A tryptophan on a loop is the most distinctive residue of this site, offering a broad aromatic surface beside a largely polar patch of helices. The target is a helix-turn-helix DNA binding domain protein from an unclassified Zitchvirus, possibly just one domain of it. Nothing here is measured in a lab: all structures and outcomes are computed.

Target sequence: MTDKPRLLRQGQAAEYIGVGISTIQRMIASGALPTVQLTPKGWPMIDRHDLDAYIEQRKQAKEIAG

Starting minibinder, 90 residues: SLYDKVEKIAKILAKPVVSEKDLTELMNLLEDIAGEEEPKEAAKLLKKAAKENGVSEKISNIVAAMLEEPKNSVAYMNKLKAELAKKAAQ

Predicted complex (target, then binder):
Amino acid sequence: MTDKPRLLRQGQAAEYIGVGISTIQRMIASGALPTVQLTPKGWPMIDRHDLDAYIEQRKQAKEIAG
Amino acid sequence: SLYDKVEKIAKILAKPVVSEKDLTELMNLLEDIAGEEEPKEAAKLLKKAAKENGVSEKISNIVAAMLEEPKNSVAYMNKLKAELAKKAAQ
């Protein structure tokens, strides 16, 4: 999807992977999903690559456990 | 406009039950404001609109803090959800 932005707002991140906003917020709060502030006072955003990496990591964790 | 966005936030916060869809709209509105407006001025207008819509000072202060301290916004959202759940249980 070449027309999607690299940096996502929390609502956009939720839509990107098909979850509720609370799921994104839990992932951020746990430390598993990093955020990016482009400026010191900027709103924290989510790098789409980190979101993809999180999903890939969860797939690998399942493979190890199972 | 800023006033329209803060009024929408205030009306969401005033609902007896705030759904996951409502929380998503709330976050989108906050992120729009943070990208385009001066945080302290936006926070002041938000508190005023919230008060005018009957939202408790505790809830409005949490949401205003998200605008003024964006790096802490997820922690403030967790506090907000807890306060909204208390309200819904009444």
């Amino acid at each position: 999807m070449t027309d999607k932005p690299r940096l996502l707002r929390q609502g956009q991140a939720a839509e990107y992977i098909g979850v509720g906003i609370s799921t994104i917020q839990r992932m951020i709060a746990s430390g598993a999903l990093p955020t990016v502030q482009l400026t010191p006072k900027g709103w924290p955003m989510i790098d789409r690559h980190d979101l993809d990496a999180y999903i890939e990591q969860r797939k690998q964790a399942k493979e190890i456990a199972g | 406009s800023l006033y329209d966005k803060v009024e929408k936030i205030a009306k969401i916060l005033a609902k007896p039950v705030v759904s996951e869809k409502d929380l998503t709209e709330l976050m989108n509105l906050l992120e729009d404001i943070a990208g385009e407006e001066e945080p302290k001025e936006a926070a002041k207008l938000l508190k005023k609109a919230a008060k005018e819509n009957g939202v408790s000072e505790k809830i409005s202060n949490i949401v205003a803090a998200m605008l003024e301290e964006p790096k802490n916004s997820v922690a403030y959202m967790n506090k907000l959800k807890a306060e909204l759940a208390k309200k819904a249980a009444q």

That tryptophan is target W43, and the binder surrounds it with M27, E31, A34, P70 and S73. The binder's helix 2 also reaches target R9, I21 and S22, while its helix 5 lies against target Q25, I28 and A29. Each step mutates the template, meaning the best design so far, and is compared with it.

## Step 1: E31W and P70W

What happens when E31W in helix 2 and P70W in a loop add two tryptophans? The design ranks worse. E31 has a salt bridge to target R9 and hydrogen bonds to target W43 and the Q10 backbone, while P70 rests on target G42 and W43. The variant cannot be placed reliably, perhaps because the large rings crowd the site.

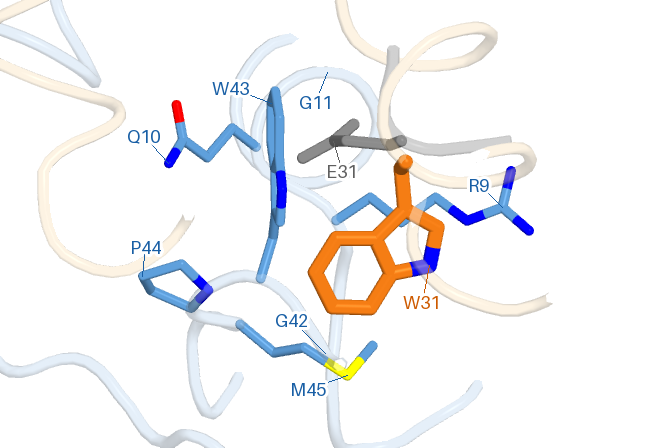
E31W near target R9, Q10 and W43, with the old side chain gray, the new one orange and target residues blue. Only one of the repeated predictions is pictured each time, with dashes for its possible hydrogen bonds; the text follows the consensus of the predictions, so the two can differ.

## Step 2: E31A

Does trimming the glutamate with E31A matter? The design ranks about the same, and the template stays. Alanine gives up the salt bridge and hydrogen bonds but still touches target R9 and W43, suggesting that those polar bonds bring little net benefit here.

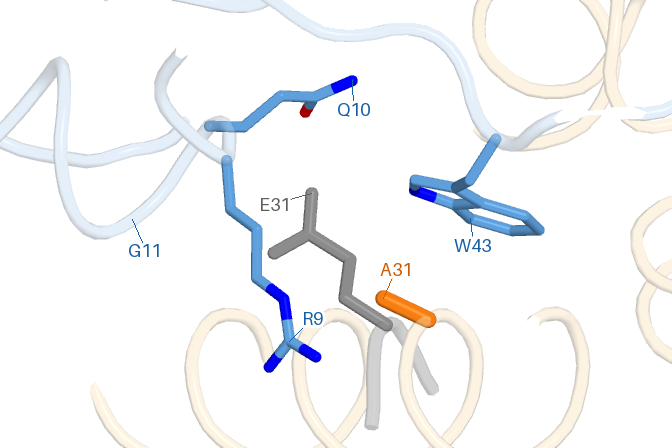
E31A beside target R9, Q10, G11 and W43.

## Step 3: M66F

How does M66F in helix 4 fare? Predicted binding is essentially unchanged, and the mutation is not kept. Phenylalanine lies against target W43, which methionine only grazes. Contacts elsewhere may cancel out: binder E31 gains a hydrogen bond to the target G11 backbone but loses its salt bridge.

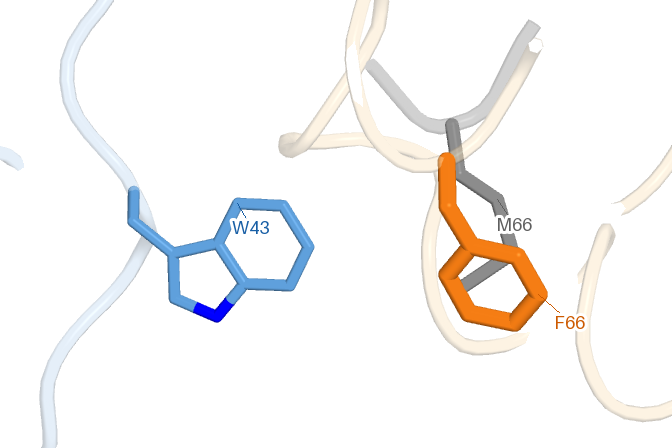
M66F beside target W43.

## Step 4: E31N and M66Y

What about E31N together with M66Y? This is a poorer predicted binder, with no dependable placement. Asparagine is shorter than glutamate and has no charge to pair with target R9, while tyrosine adds a ring and a hydroxyl near target W43. Either could be responsible.

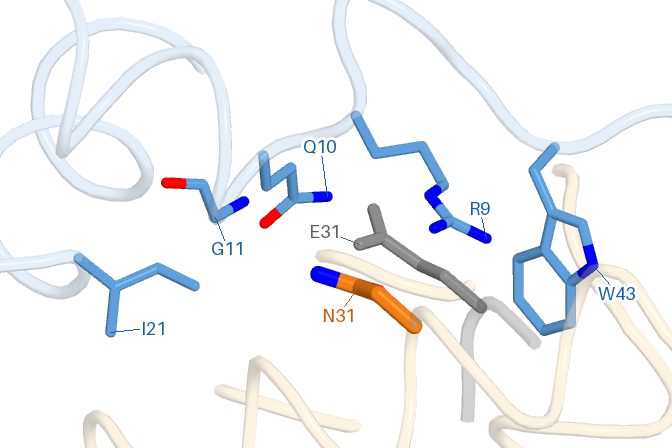
E31N among target R9, Q10, I21 and W43.

## Step 5: D32H and P70Q

Do D32H in helix 2 and P70Q shift the ranking? It stays about level, so neither is carried forward. Histidine loses the aspartate's salt bridge to target R9, and glutamine keeps contact with target W43 but not G42. Binder E31 gains contacts with target Q10 and G11, which may compensate.

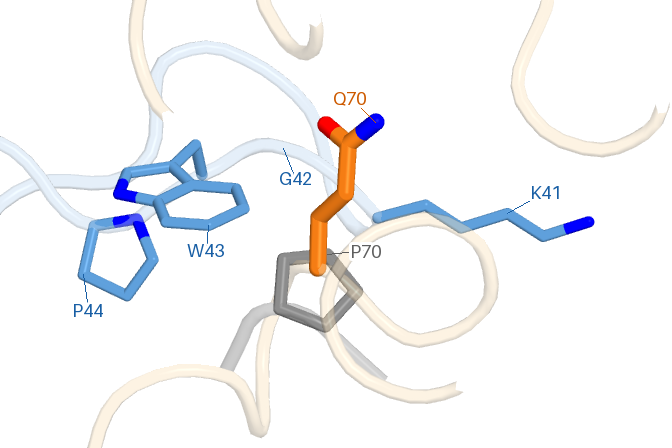
P70Q beside target K41, G42, W43 and P44.

## Step 6: M27R and E31K

What follows when M27R and E31K put positive charges on helix 2? The variant is predicted to bind worse, and its position is uncertain. In the template, M27 nestles among target Q10, I21 and W43, and E31 pairs with target R9. Burying a charge and repelling that arginine are both plausible costs.

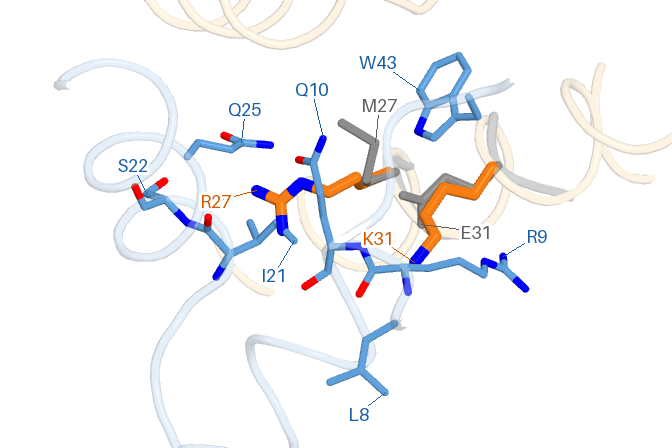
E31K and M27R laid onto the earlier design's pose, near target R9, Q10, I21 and W43.

## Step 7: T24D and E31N

How does E31N do when paired with T24D, also in helix 2? The pair ranks worse. T24 only brushes target I21, and aspartate would put a charge by that hydrophobic side chain just as asparagine removes the pairing with target R9. With no trustworthy model of the complex, the cause remains open.

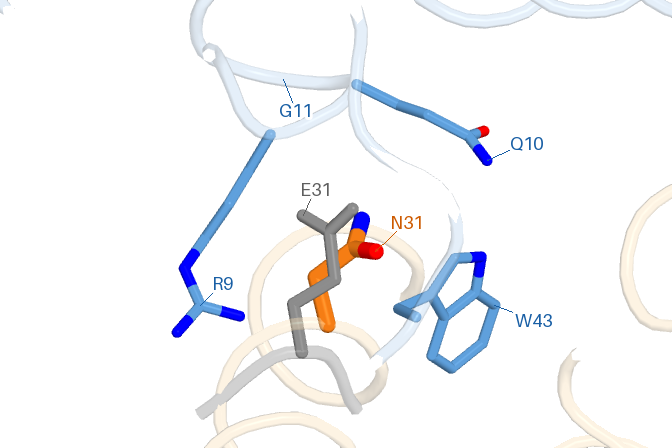
E31N beside target R9, Q10, G11 and W43.

## Step 8: K5I and T24L

What do K5I in helix 1 and T24L do? The design ranks far better and becomes the template, carrying both forward. Leucine settles against target G11 and I21, a patch that threonine hardly reaches. Binder N28 gains a hydrogen bond to target E15, and binder E31 gains one to the target G11 backbone. Position 5 has no lasting target contact before or after, so added hydrophobic packing is the likelier explanation, though neither mutation is tested alone.

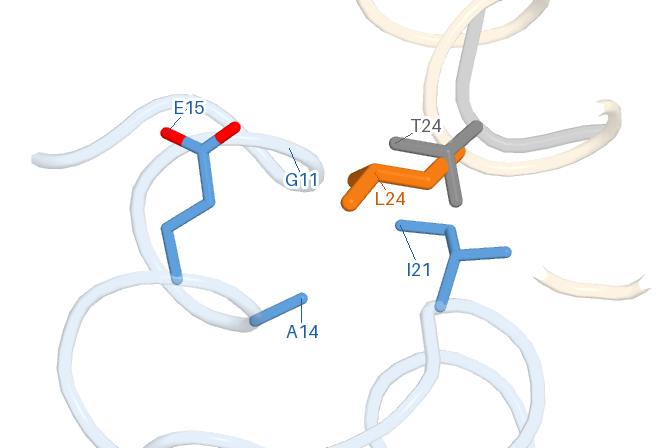
T24L among target G11, A14, E15 and I21.

## Step 9: M66L and P70I

How does this template respond to the branched side chains of M66L and P70I? It becomes a far poorer predicted binder. M66 now lies against target W43, and P70 against target G42 and W43. The variant has no reliable placement, hinting that hydrophobic character alone is not enough around this loop.

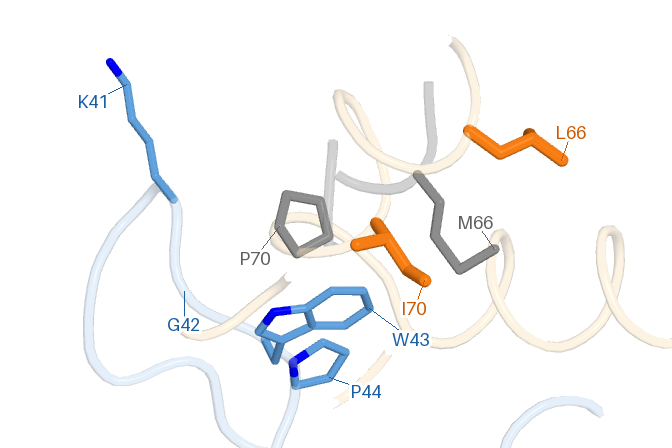
P70I and M66L laid onto the earlier design's pose, near target G42, W43 and P44.

## Step 10: E20Q and K71V

What comes of E20Q in helix 2 with K71V in a loop? The design ranks far worse, and no clear complex emerges. E20 hydrogen bonds to target S22 and to the backbone of target I21 and S22, at the start of a helix, where negative charge is generally favorable. Neutral glutamine may cap that helix less well. K71 only skims target Q37, G42 and P44, but its replacement may contribute too.

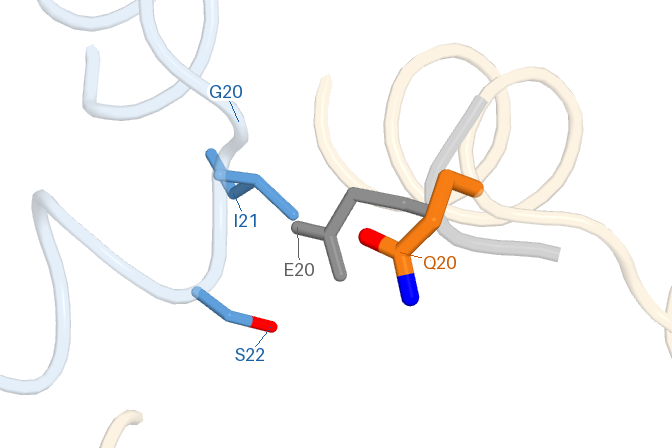
E20Q beside target G20, I21 and S22.

## Step 11: V74Y and Q90G

Where do V74Y in helix 5 and Q90G at the chain's end leave the design? It is predicted to bind far worse. Valine sits against target Q25, I28 and A29, whereas tyrosine keeps I28 and reaches target Q10, T35 and P44, forming new hydrogen bonds. Yet binder L24 loses target I21 and binder N28 loses target E15, as if the ring displaces helix 2. Position 90 has no stable target contact either way.

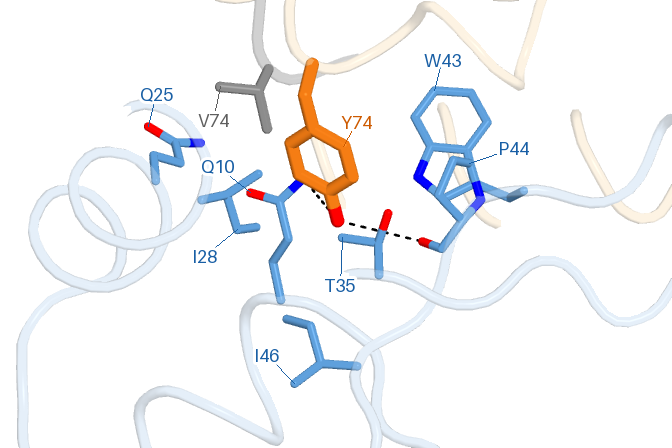
V74Y among target Q10, Q25, I28, T35 and P44.

## Step 12: M66F and V74D

What if M66F returns alongside V74D? The result ranks far worse. Phenylalanine keeps contact with target W43, but aspartate scarcely meets target I28 and A29, and helix 2 loses contacts too. A charge on this hydrophobic patch is the likelier cause, although M66F was neutral only on the earlier template.

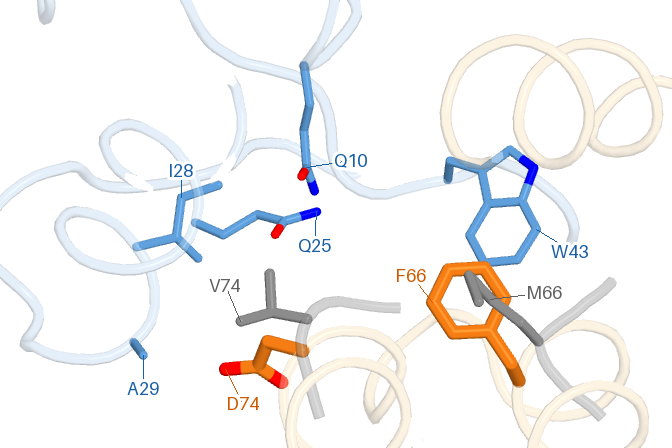
V74D and M66F with target Q25, I28, A29 and W43.

## Step 13: K81L

Does K81L in helix 5 make a difference? It gives a poorer predicted binder. Lysine hydrogen bonds to target S22 and Q25, while leucine can only lean on Q25. This polar edge appears to favor a side chain that donates hydrogen bonds.

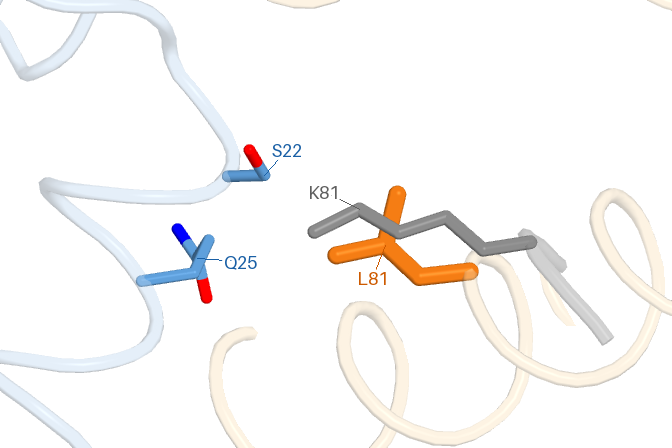
K81L beside target S22 and Q25.

## Step 14: M66L

How does M66L fare alone? It ranks far worse. Leucine still touches target W43, and the only contact lost is the hydrogen bond from binder S73 to target Q10. The contacts do not readily explain so large a drop.

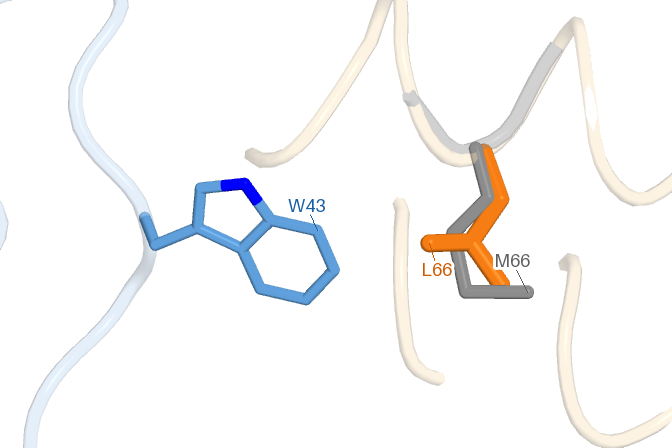
M66L beside target W43.

## Step 15: N28E

What is the effect of N28E in helix 2? The variant is predicted to bind far worse. Asparagine hydrogen bonds to target E15 and, through its backbone, to target R9. Glutamate loses both bonds, and nearby binder E31 loses contacts with target Q10 and G11. Repulsion from target E15 is a reasonable inference.

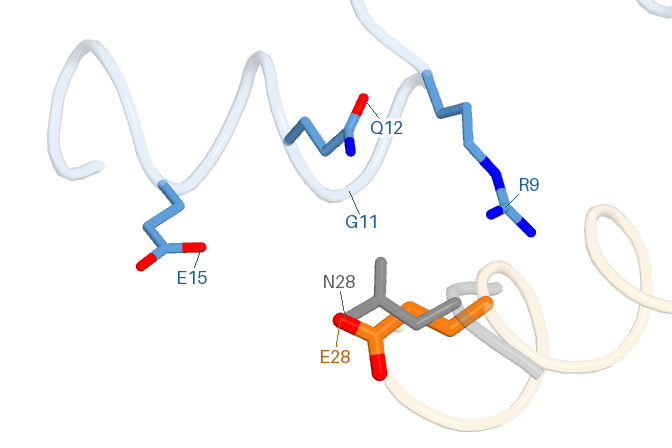
N28E among target R9, G11, Q12 and E15.

## Step 16: E31N and S73A

How does E31N combine with S73A in helix 5? The design ranks far worse and cannot be positioned with confidence. In the template, E31 bonds to the backbone of target Q10 and G11, and S73 also bonds to target Q10. Shortening both side chains may undo this network, but their shares cannot be separated.

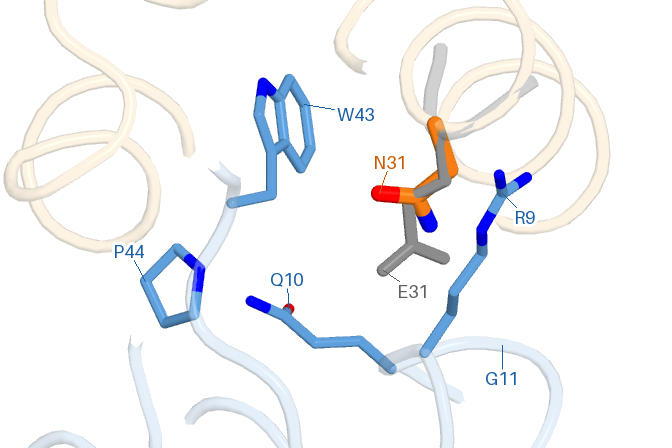
E31N near target R9, Q10, G11 and W43.

## Step 17: A34P

What does A34P do in the loop after helix 2? It makes a better predicted binder and joins the template. Alanine touches target W43, whereas proline has no persistent target contact. Instead, the backbone of binder I33 hydrogen bonds to that tryptophan and binder L67 comes against it, although binder E31 loses its salt bridge. Proline restricts the backbone, so it may help by shaping the loop.

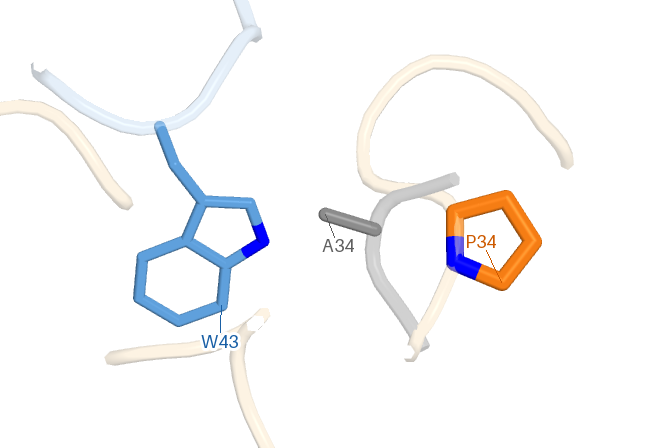
A34P near target W43.

## Step 18: E31Q and I33F

How do E31Q and the loop mutation I33F compare with this template? They rank far worse. Glutamine keeps the hydrogen bond to the target Q10 backbone but loses those to target G11 and R9. Position 33 loses its backbone bond to target W43, and binder L67 also leaves that ring. Either set of losses could account for the drop.

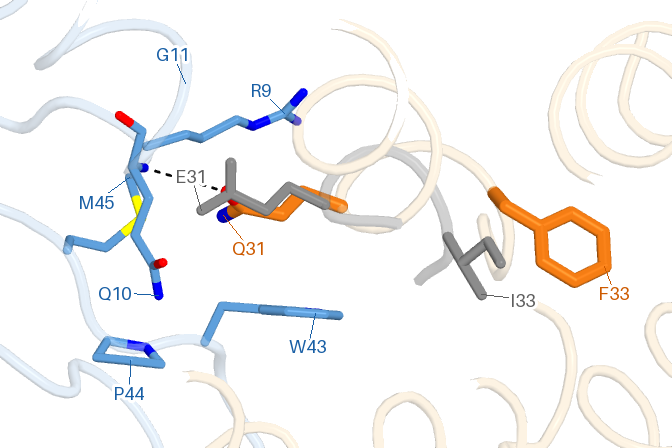
E31Q and I33F among target R9, Q10, G11 and W43.

## Step 19: P70L and K71L

What happens with two adjacent loop leucines, P70L and K71L? The variant is a far poorer predicted binder, with no well-defined placement. P70 fits against target G42 and W43, while K71 is only peripheral. Since P70Q was tolerated earlier, losing proline may not be the whole explanation; leucine's shape or the missing lysine could matter.

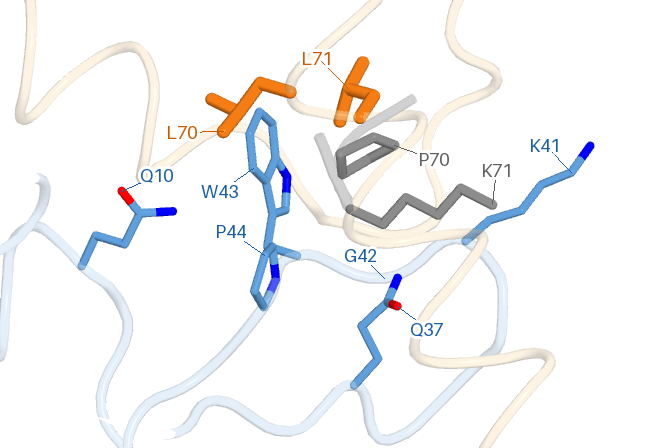
P70L and K71L laid onto the earlier design's pose, near target Q37, G42, W43 and P44.

## The resulting design

The best design is the template from step 17, carrying K5I, T24L and A34P. It ranks far better than the start, and its interface is predicted with confidence.

Final sequence: SLYDIVEKIAKILAKPVVSEKDLLELMNLLEDIPGEEEPKEAAKLLKKAAKENGVSEKISNIVAAMLEEPKNSVAYMNKLKAELAKKAAQ

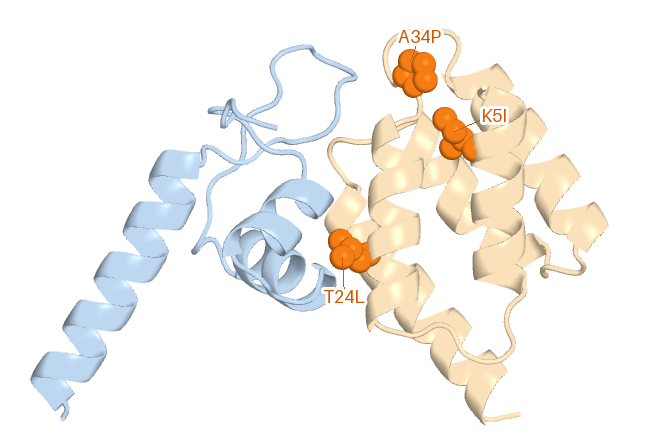
The whole final complex, with the target pale blue, the binder pale orange and side chains that differ from the start as orange spheres.

The predictions favor a binder that encloses target W43, here with M27, L30, E31, M66, L67, P70 and S73, plus a backbone hydrogen bond from I33. Proline at binder position 34 appears to support this enclosure indirectly. Position 66 favors methionine over leucine, with phenylalanine tolerated in the starting design.

Along the binder's helix 2, the favored pattern is glutamate at 20 for the target I21 and S22 backbone, leucine at 24 for target G11 and I21, and neutral asparagine at 28 for target E15. Glutamate is the safest choice at 31: alanine is tolerated at the start, but every paired mutation involving it ranks worse. On helix 5, the predictions favor compact, hydrophobic valine at 74 and hydrogen-bonding lysine at 81.

They argue against an acid at binder position 28 and leucine at 66 or 81 and, less certainly because the mutations come in pairs, against bulk or negative charge at 74, large hydrophobic residues at 70, and positive charges at 27 and 31.